Target, a bacterial DUF4248 domain-containing protein: MEMRTYTKSELARLYFPMLDADLAMRKLRRWIKQNPALDEALSLCHVSKNADFYSRKQVSLIVEYFDEP

Starting binder, an antibody Fv: VH: EVQLQESGAELMKPGASVKISCKATGYTPKVYIDEWIKQRPGHSLEWIGEILVIFNVRYYNEKVKGKVTFTADASSNTAYMQLSSLTSEDSAVYYCARRTLDDNYWGQGTTLTVSS VL: DIELTQSPATLSVTPGDSVSLSCRASQSIDDSLHWYQQKSHESPRLLIKYADELESGIPSRFSGSGSGTDFTLSINSVETEDFGVYFCQQRYDWPDTFGGGTKLDIK

A model of the two together, with the target as the first chain:
Amino acid sequence: MEMRTYTKSELARLYFPMLDADLAMRKLRRWIKQNPALDEALSLCHVSKNADFYSRKQVSLIVEYFDEP
Amino acid sequence: EVQLQESGAELMKPGASVKISCKATGYTPKVYIDEWIKQRPGHSLEWIGEILVIFNVRYYNEKVKGKVTFTADASSNTAYMQLSSLTSEDSAVYYCARRTLDDNYWGQGTTLTVSS
Amino acid sequence: DIELTQSPATLSVTPGDSVSLSCRASQSIDDSLHWYQQKSHESPRLLIKYADELESGIPSRFSGSGSGTDFTLSINSVETEDFGVYFCQQRYDWPDTFGGGTKLDIK
Repeated sequence: MEMRTYTKSELARLYFPMLDADLAMRKLRRWIKQNPALDEALSLCHVSKNADFYSRKQVSLIVEYFDEP
Repeated sequence: EVQLQESGAELMKPGASVKISCKATGYTPKVYIDEWIKQRPGHSLEWIGEILVIFNVRYYNEKVKGKVTFTADASSNTAYMQLSSLTSEDSAVYYCARRTLDDNYWGQGTTLTVSS
Repeated sequence: DIELTQSPATLSVTPGDSVSLSCRASQSIDDSLHWYQQKSHESPRLLIKYADELESGIPSRFSGSGSGTDFTLSINSVETEDFGVYFCQQRYDWPDTFGGGTKLDIK
């Protein structure tokens, strides 16, 4: 996959292509919350509190932890 | 509270290598980023790169690729930056910094002088 | 690389004046803009993180604003201890970059 900024919906659907956008996003959020070290690392890279996207730094960390979708 | 102590000033010849240390004391959360910043006299700050230690992931500025290597010793809570093939352009103050979710700490700086 | 342009390069003021320092990014960096103060022969000190969050221990006369590409550091009623160089930094994308700095001088 290309390492770039993704909307949260866009990235979640790459990991869970069988789910609709809302369910995919909830599942990816749950995976992250179940891994506190990753959750904290993504917070160190936070851009805005309620952003609807992951930055390229955040995407890189997610892919490092969960592998490519 | 964390304190970062860097190794002492270095006077080096062109072509040599040097290893600058950054020892942290005090409590640090499990997740943090160590970063290195260069400042030549009268110039701005230049980000050299960073390491996210818990995942062993290193990011280097493209400008220093092949010149700089980050290592760490977890048992002594010490980060290292090695610079190789030194030139006069490497003469600068080098800072280490540690960033956690809540806090940002800086070392006192290590002055490197590379003289012909 | 994301370029940060700081202006003015030098600002001469009398203690008690209020000042604003500008940092402009070459592309949107959201709120990932941080401000540092550096006095002669010292390490940089973080003042403001994420555009507008005051770092613990920093006097409330310092404040930050902006998002996207245009950012401002404000100092209300400059004190003699505030003279030095101010740098902005983005951490939005690699490589992290710094502005060229604004020197705050006594008039």

The site comprised two helical stretches of the target, around A37 to C45 and R56 to Y65, and the loop residues between them. The heavy chain lay mainly against the helices, while the light chain met the loop and the basic pair R56 and K57. Binder residues are marked heavy or light and numbered sequentially along each chain; unmarked residues belong to the target.

All structures and outcomes here came from computation, not experiment. Each design was compared with the baseline, the best design up to that point.

## Design 1

Heavy F55 lay against A37 and Y65, and light Y92 against V47 and F53. Heavy F55→Y + light Y92→D was evaluated for binding, and the prediction was strongly unfavorable. No reliable bound structure emerged. Both mutations brought polarity to largely nonpolar contacts, so either could have been responsible.

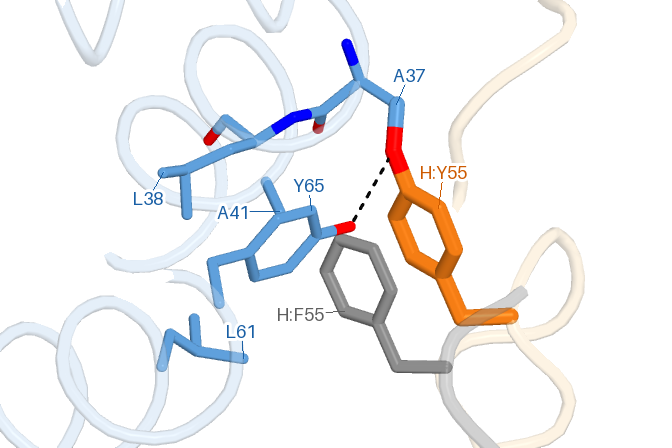
Heavy F55→Y near A37, L61 and Y65, with the old side chain gray, the new one orange and target residues blue. Only one of the repeated predictions is pictured each time, with dashes for its possible hydrogen bonds; a bond that most other predictions lack is treated as absent in the text.

## Design 2

Heavy F55 touched A37 and Y65, while light D93 formed a salt bridge with R56. After heavy F55→V + light D93→W, the binder was predicted to bind far more loosely. Its placement became uncertain. Valine may have been too short, or tryptophan too bulky; the pair could not separate these explanations.

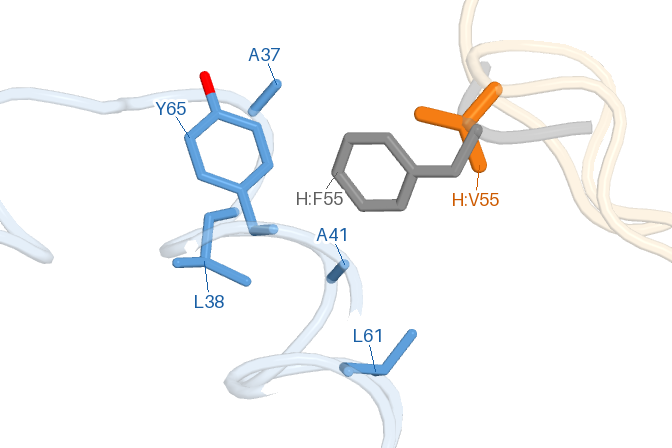
Heavy F55→V near A37, L61 and Y65, with the variant laid onto the earlier pose.

## Design 3

Heavy V31 sat against A37, E40 and A41, and light W94 against K57 and S60. Modeled here was heavy V31→Y + light W94→G, which appeared to impair binding. The tyrosine missed A41, and the glycine only grazed R56 and K57. Heavy W47 and heavy E50 picked up K57, but apparently did not make up for the lost contacts.

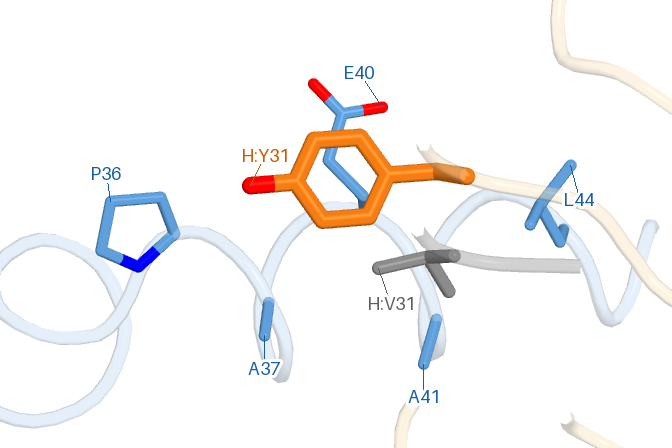
Heavy V31→Y beside A37, E40 and A41.

## Design 4

Heavy L101 contacted S43, and light Y50 contacted H46. With heavy L101→F + light Y50→F, the predicted interaction was undermined. Both phenylalanines kept those partners, and light F50 also reached V47. However, light D30 and light D31 lost their hold on S48, so a shift along the loop may have been the cost.

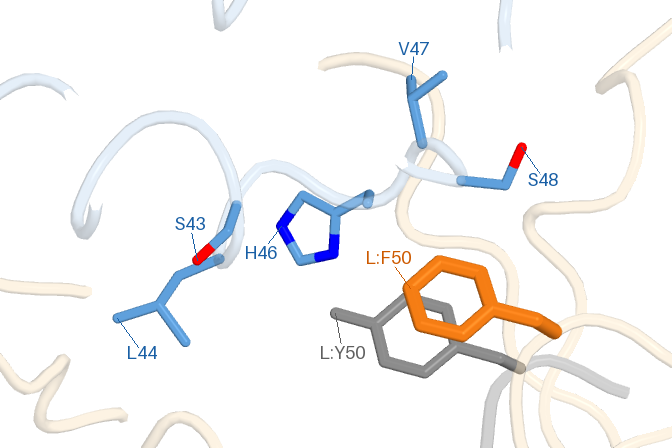
Light Y50→F near H46, V47 and S48.

## Design 5

Light D96 formed a salt bridge with K57. With light D96→E, predicted binding weakened. The bridge survived, so the contacts did not explain the loss. Glutamate carries the same charge on a longer side chain, which perhaps fitted the space less comfortably.

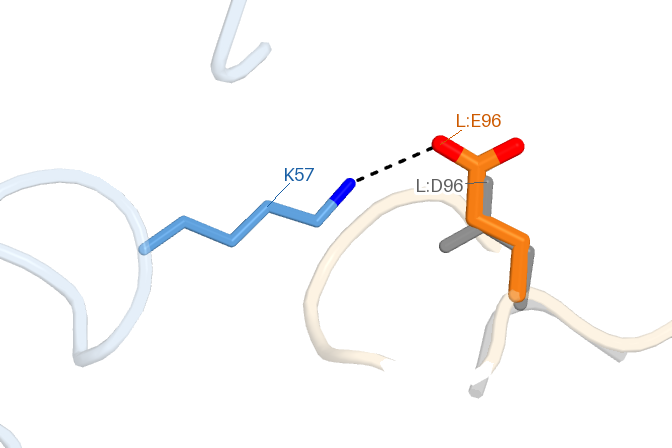
Light D96→E beside K57.

## Design 6

Light R91 had a backbone hydrogen bond with K57, and light W94 rested against K57 and S60. Light R91→W + light W94→D appeared in the model to impair binding severely. The complex could not be placed with confidence. Added bulk at one position or a lost ring at the other could have disrupted the fit around K57.

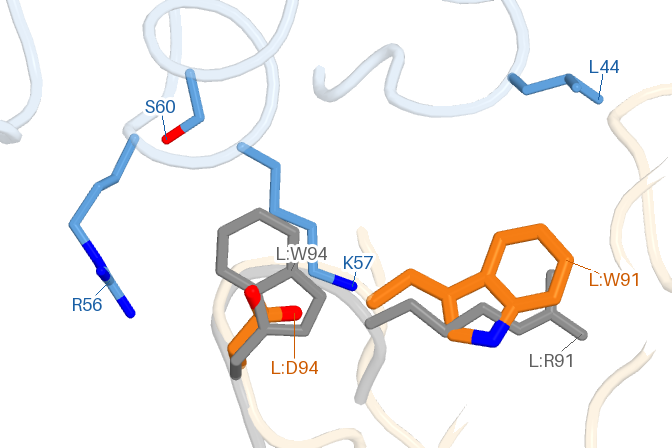
Light R91→W + light W94→D near R56, K57 and S60, with the variant laid onto the earlier pose.

## Design 7

Heavy V31 met the helix at A37, E40 and A41. Heavy V31→R was evaluated alone, and the computed call was strongly unfavorable. No dependable binding arrangement was found. Although arginine could in principle pair with E40, the result suggested that this spot beside two alanines suited a compact, nonpolar side chain.

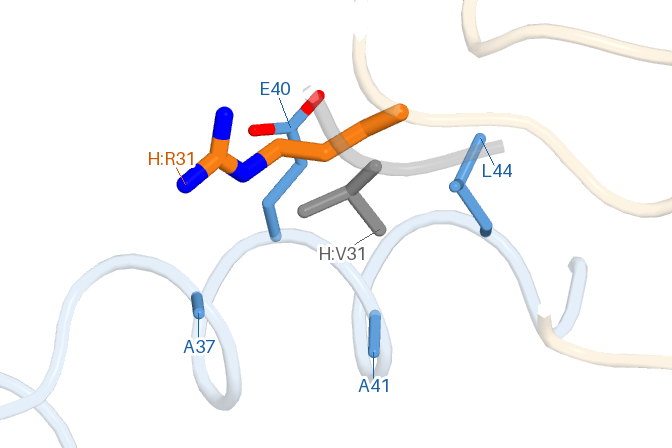
Heavy V31→R near A37, E40 and A41.

## Design 8

The ring of heavy F55 lay against A37 and Y65. After heavy F55→L, the binder was predicted to bind about as before, and the mutation was not kept. Leucine retained both partners, although heavy V31 lost A37 and A41. A sizeable hydrophobic side chain therefore seemed sufficient here, even without a ring.

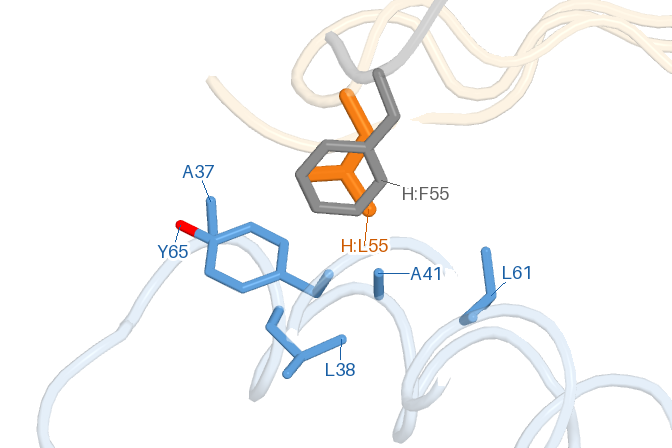
Heavy F55→L near A37, L61 and Y65.

## Design 9

Heavy T100 only brushed L44. This design modeled heavy T100→K, which appeared to impair binding greatly. No trustworthy complex resulted. A long, charged side chain may have been hard to accommodate near the leucine, or may have disturbed the binder's own loop. Even a position with little contact could be sensitive.

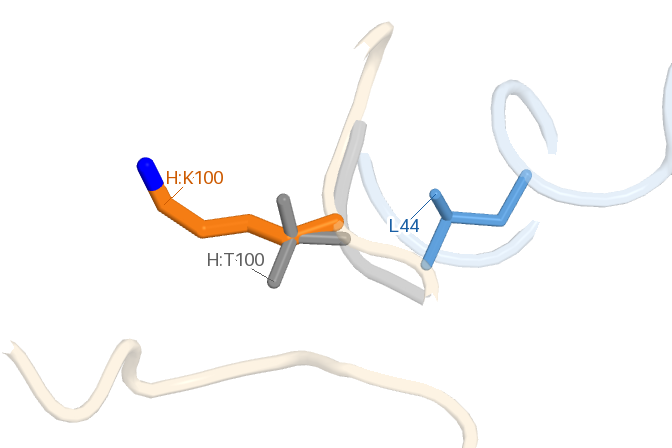
Heavy T100→K near L44.

## Design 10

Light Y50 lay against H46, and light W94 against K57 and S60. With light Y50→N + light W94→H, the computed interaction was badly undermined. The binder had no well-defined position on the target. Both replacements were smaller and more polar, so lost packing was a plausible cause, though neither was isolated.

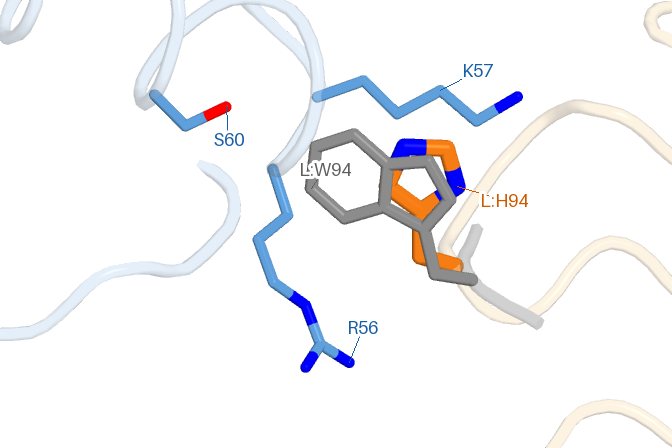
Light W94→H near R56, K57 and S60.

## Design 11

Light D93 was paired with R56 in a salt bridge. With light D93→I, predicted binding held roughly steady, and the baseline stayed. Isoleucine found no lasting partner, and light D30 lost its hydrogen bonds to S48. Meanwhile heavy E50 gained a salt bridge with K57, and heavy F55 reached A41. The R56 bridge seemed dispensable, perhaps because other contacts compensated.

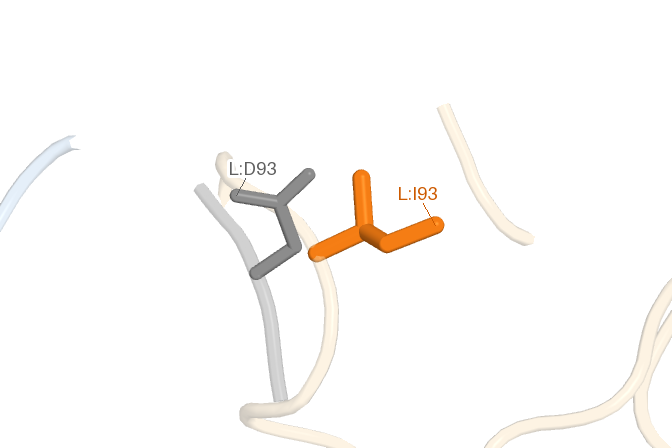
Light D93→I, with the old binder laid onto the new pose and no target residue close enough to draw.

## Design 12

Light Y92 rested against V47 and F53. Light Y92→F appeared in the model to improve binding, and it entered the baseline. Phenylalanine kept both contacts and added S55, while heavy R99 gained a hydrogen bond to the backbone of L44. Removing the hydroxyl probably let the ring settle better on this nonpolar patch, consistent with the poor showing of the aspartate-bearing design 1.

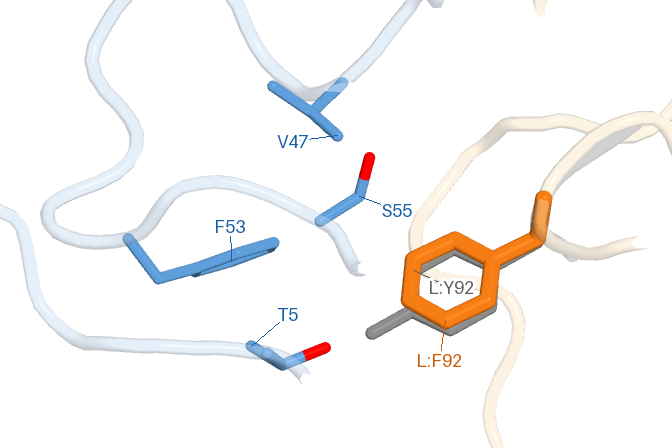
Light Y92→F near V47, F53 and S55.

## Design 13

Heavy Y59 had no persistent target contact, and heavy T100 grazed L44. Heavy Y59→W + heavy T100→S was evaluated, and the predicted effect was favorable. Both mutations were carried forward.

Tryptophan lay against C45 and K57 and hydrogen-bonded to S60, while serine still only skimmed L44. Heavy E50 formed a salt bridge with K57, although heavy R99 now sat near that like charge and light D30 lost some contact with the loop. The larger ring's reach offered a plausible explanation, but its contribution was not separated from the serine's.

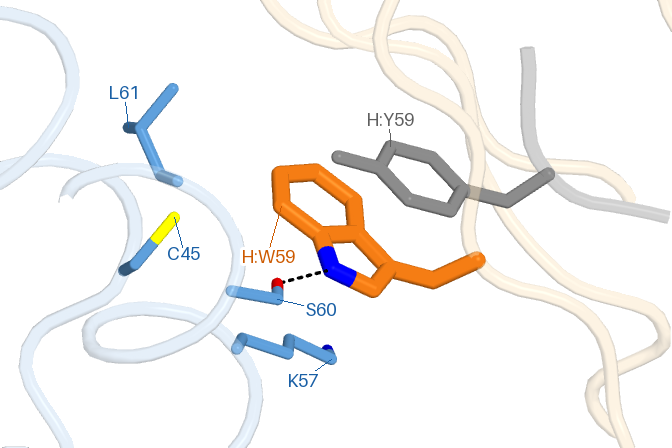
Heavy Y59→W near C45, K57 and S60.

## Design 14

Heavy V31 touched A37, E40 and A41; heavy R99 hydrogen-bonded to the L44 backbone and lay close to K57. After heavy V31→M + heavy R99→Y, the binder was expected to bind more loosely. Methionine kept the valine's partners, and tyrosine met H46. The hydrogen bond to L44 disappeared, as did the bridge from light D93 to R56. Such losses may have outweighed any relief from charge repulsion.

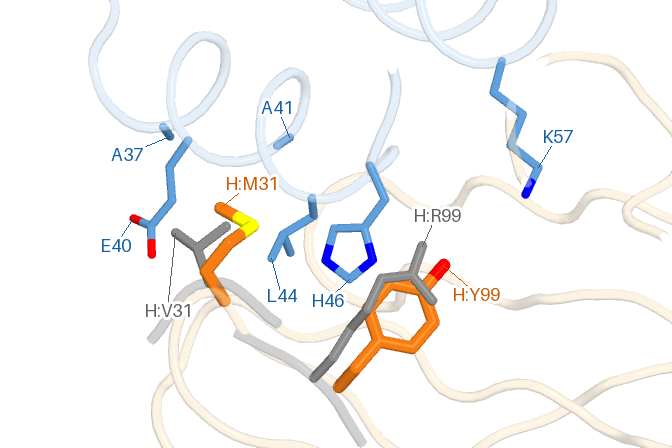
Heavy V31→M + heavy R99→Y near A37, E40, A41, L44, H46 and K57.

## Design 15

Heavy V31 contacted A37, E40 and A41, while heavy W59 engaged C45, K57 and S60. The model of heavy V31→Y + heavy W59→Y indicated greatly impaired binding. Heavy Y31 again missed A41, heavy Y59 merely brushed L61, and the salt bridge from heavy E50 to K57 was lost. This fitted a preference for valine and tryptophan at these positions, without showing which mattered more.

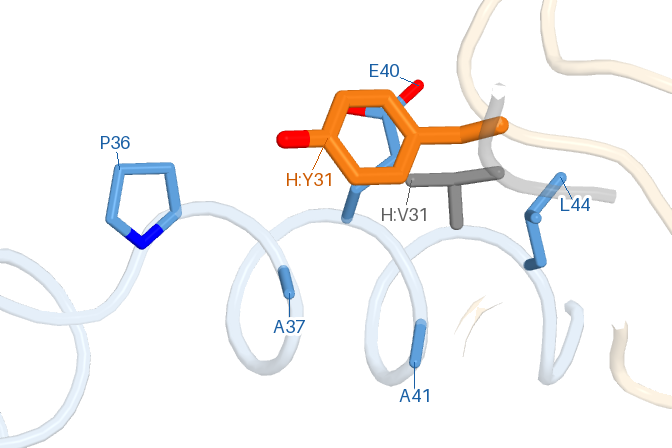
Heavy V31→Y against the helix bearing A37, E40 and A41.

## Design 16

Light D30 by now only grazed S48 and F53; light D31 touched S48 and K49 and hydrogen-bonded to the K49 backbone. With light D30→F + light D31→E, the predicted interaction was reinforced, and both mutations joined the baseline.

Phenylalanine lay against S48 and F53, glutamate hydrogen-bonded to S48, and light S32 gained a backbone-to-backbone hydrogen bond with V47. Some heavy-chain contacts with L44, C45 and K57 were lost. A closer fit along the loop probably outweighed this, though the credit belonged to the pair.

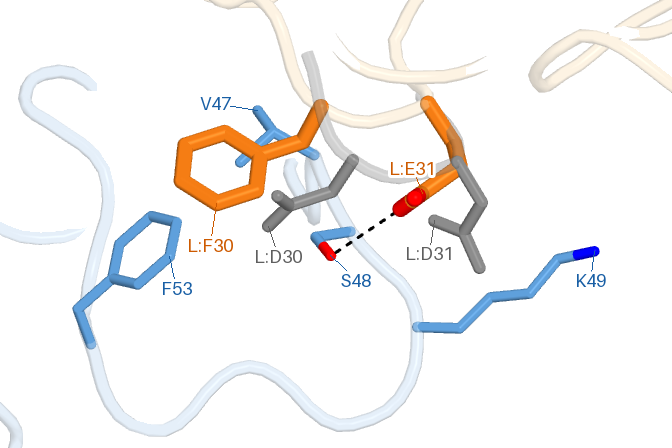
Light D30→F + light D31→E near V47, S48, K49 and F53.

## Design 17

Heavy K30 made only glancing contact with A37, as did light R91 with V47. With heavy K30→V + light R91→K, predicted binding held about steady, and neither was retained. Valine had no consistent partner, lysine still skimmed V47, and heavy F55 lost A41. These side chains probably contributed little direct contact in either form.

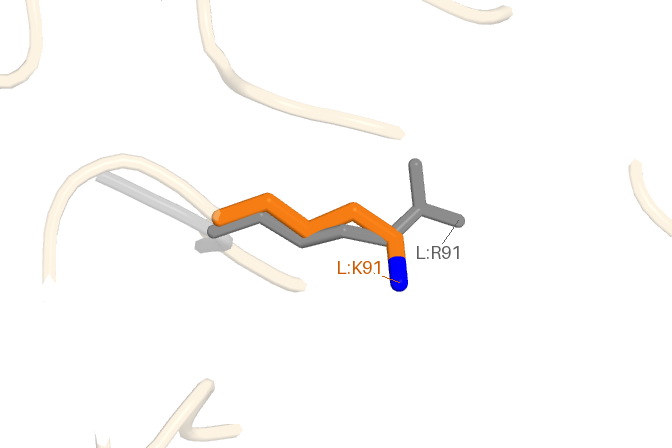
Light R91→K, with no target residue close enough to draw.

## Design 18

Light S32 touched V47 and shared a backbone hydrogen bond with it; light Y50 lay against H46 and hydrogen-bonded to its backbone. Light S32→Y + light Y50→R appeared in the model to have little effect on binding, and the baseline stood. The new tyrosine met H46 and V47 and hydrogen-bonded to the S48 backbone, while arginine scarcely reached H46. Heavy R99 gained hydrogen bonds to L44 and H46, but heavy L101 lost S43 and L44. Gains and losses seemed to cancel.

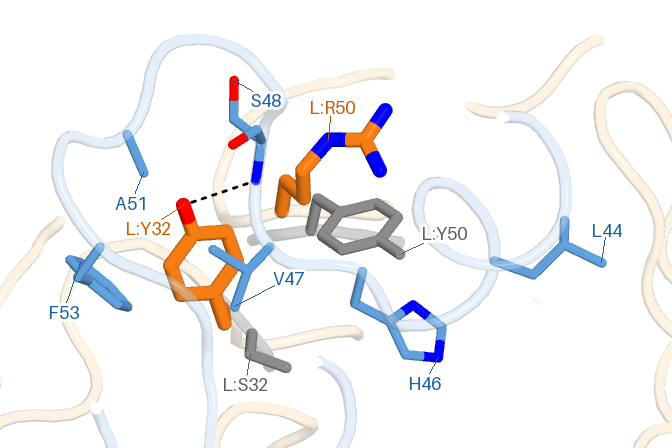
Light S32→Y + light Y50→R near H46, V47 and S48.

## What the target favored

Design 16 was the best overall, with a confidently modeled interface and predicted binding far better than at the start. It carried heavy Y59→W + heavy T100→S + light D30→F + light D31→E + light Y92→F.

Final sequence: VH: EVQLQESGAELMKPGASVKISCKATGYTPKVYIDEWIKQRPGHSLEWIGEILVIFNVRWYNEKVKGKVTFTADASSNTAYMQLSSLTSEDSAVYYCARRSLDDNYWGQGTTLTVSS VL: DIELTQSPATLSVTPGDSVSLSCRASQSIFESLHWYQQKSHESPRLLIKYADELESGIPSRFSGSGSGTDFTLSINSVETEDFGVYFCQQRFDWPDTFGGGTKLDIK

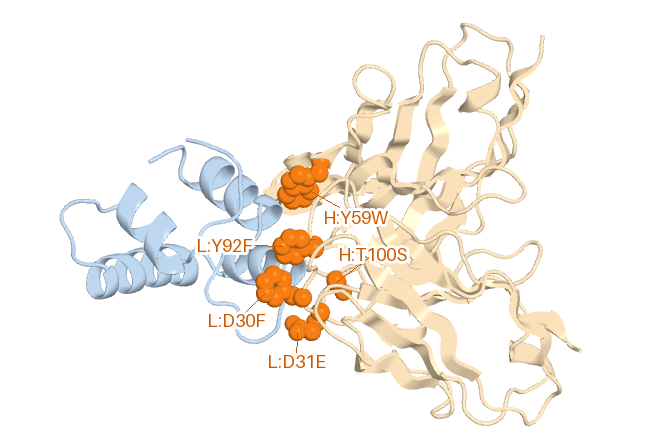
The whole final complex, with the target pale blue, the binder pale orange and side chains that differ from the start as orange spheres.

Along the helices, the predictions favored compact valine at heavy 31 against A37, E40 and A41, and phenylalanine or leucine at heavy 55 against A37 and Y65. Heavy I33, heavy L52, heavy V57 and heavy L101 supplied further nonpolar contact. On the loop, the favored design placed phenylalanines at light 30 and light 92 against F53, with hydrogen bonds from light E31, light S32 and light Y50 to S48, V47 and H46, respectively.

Around K57, the predictions favored tryptophans at heavy 59 and light 94, together with the negative charges of heavy E50 and light D96, where aspartate did better than glutamate. The bridge from light D93 to R56 appeared more negotiable.

The clearest things to avoid were arginine at heavy 31 and lysine at heavy 100, where small threonine or serine was accommodated. Every design that enlarged heavy V31 or replaced light W94 was also predicted to bind less well, although most of that evidence came from paired mutations.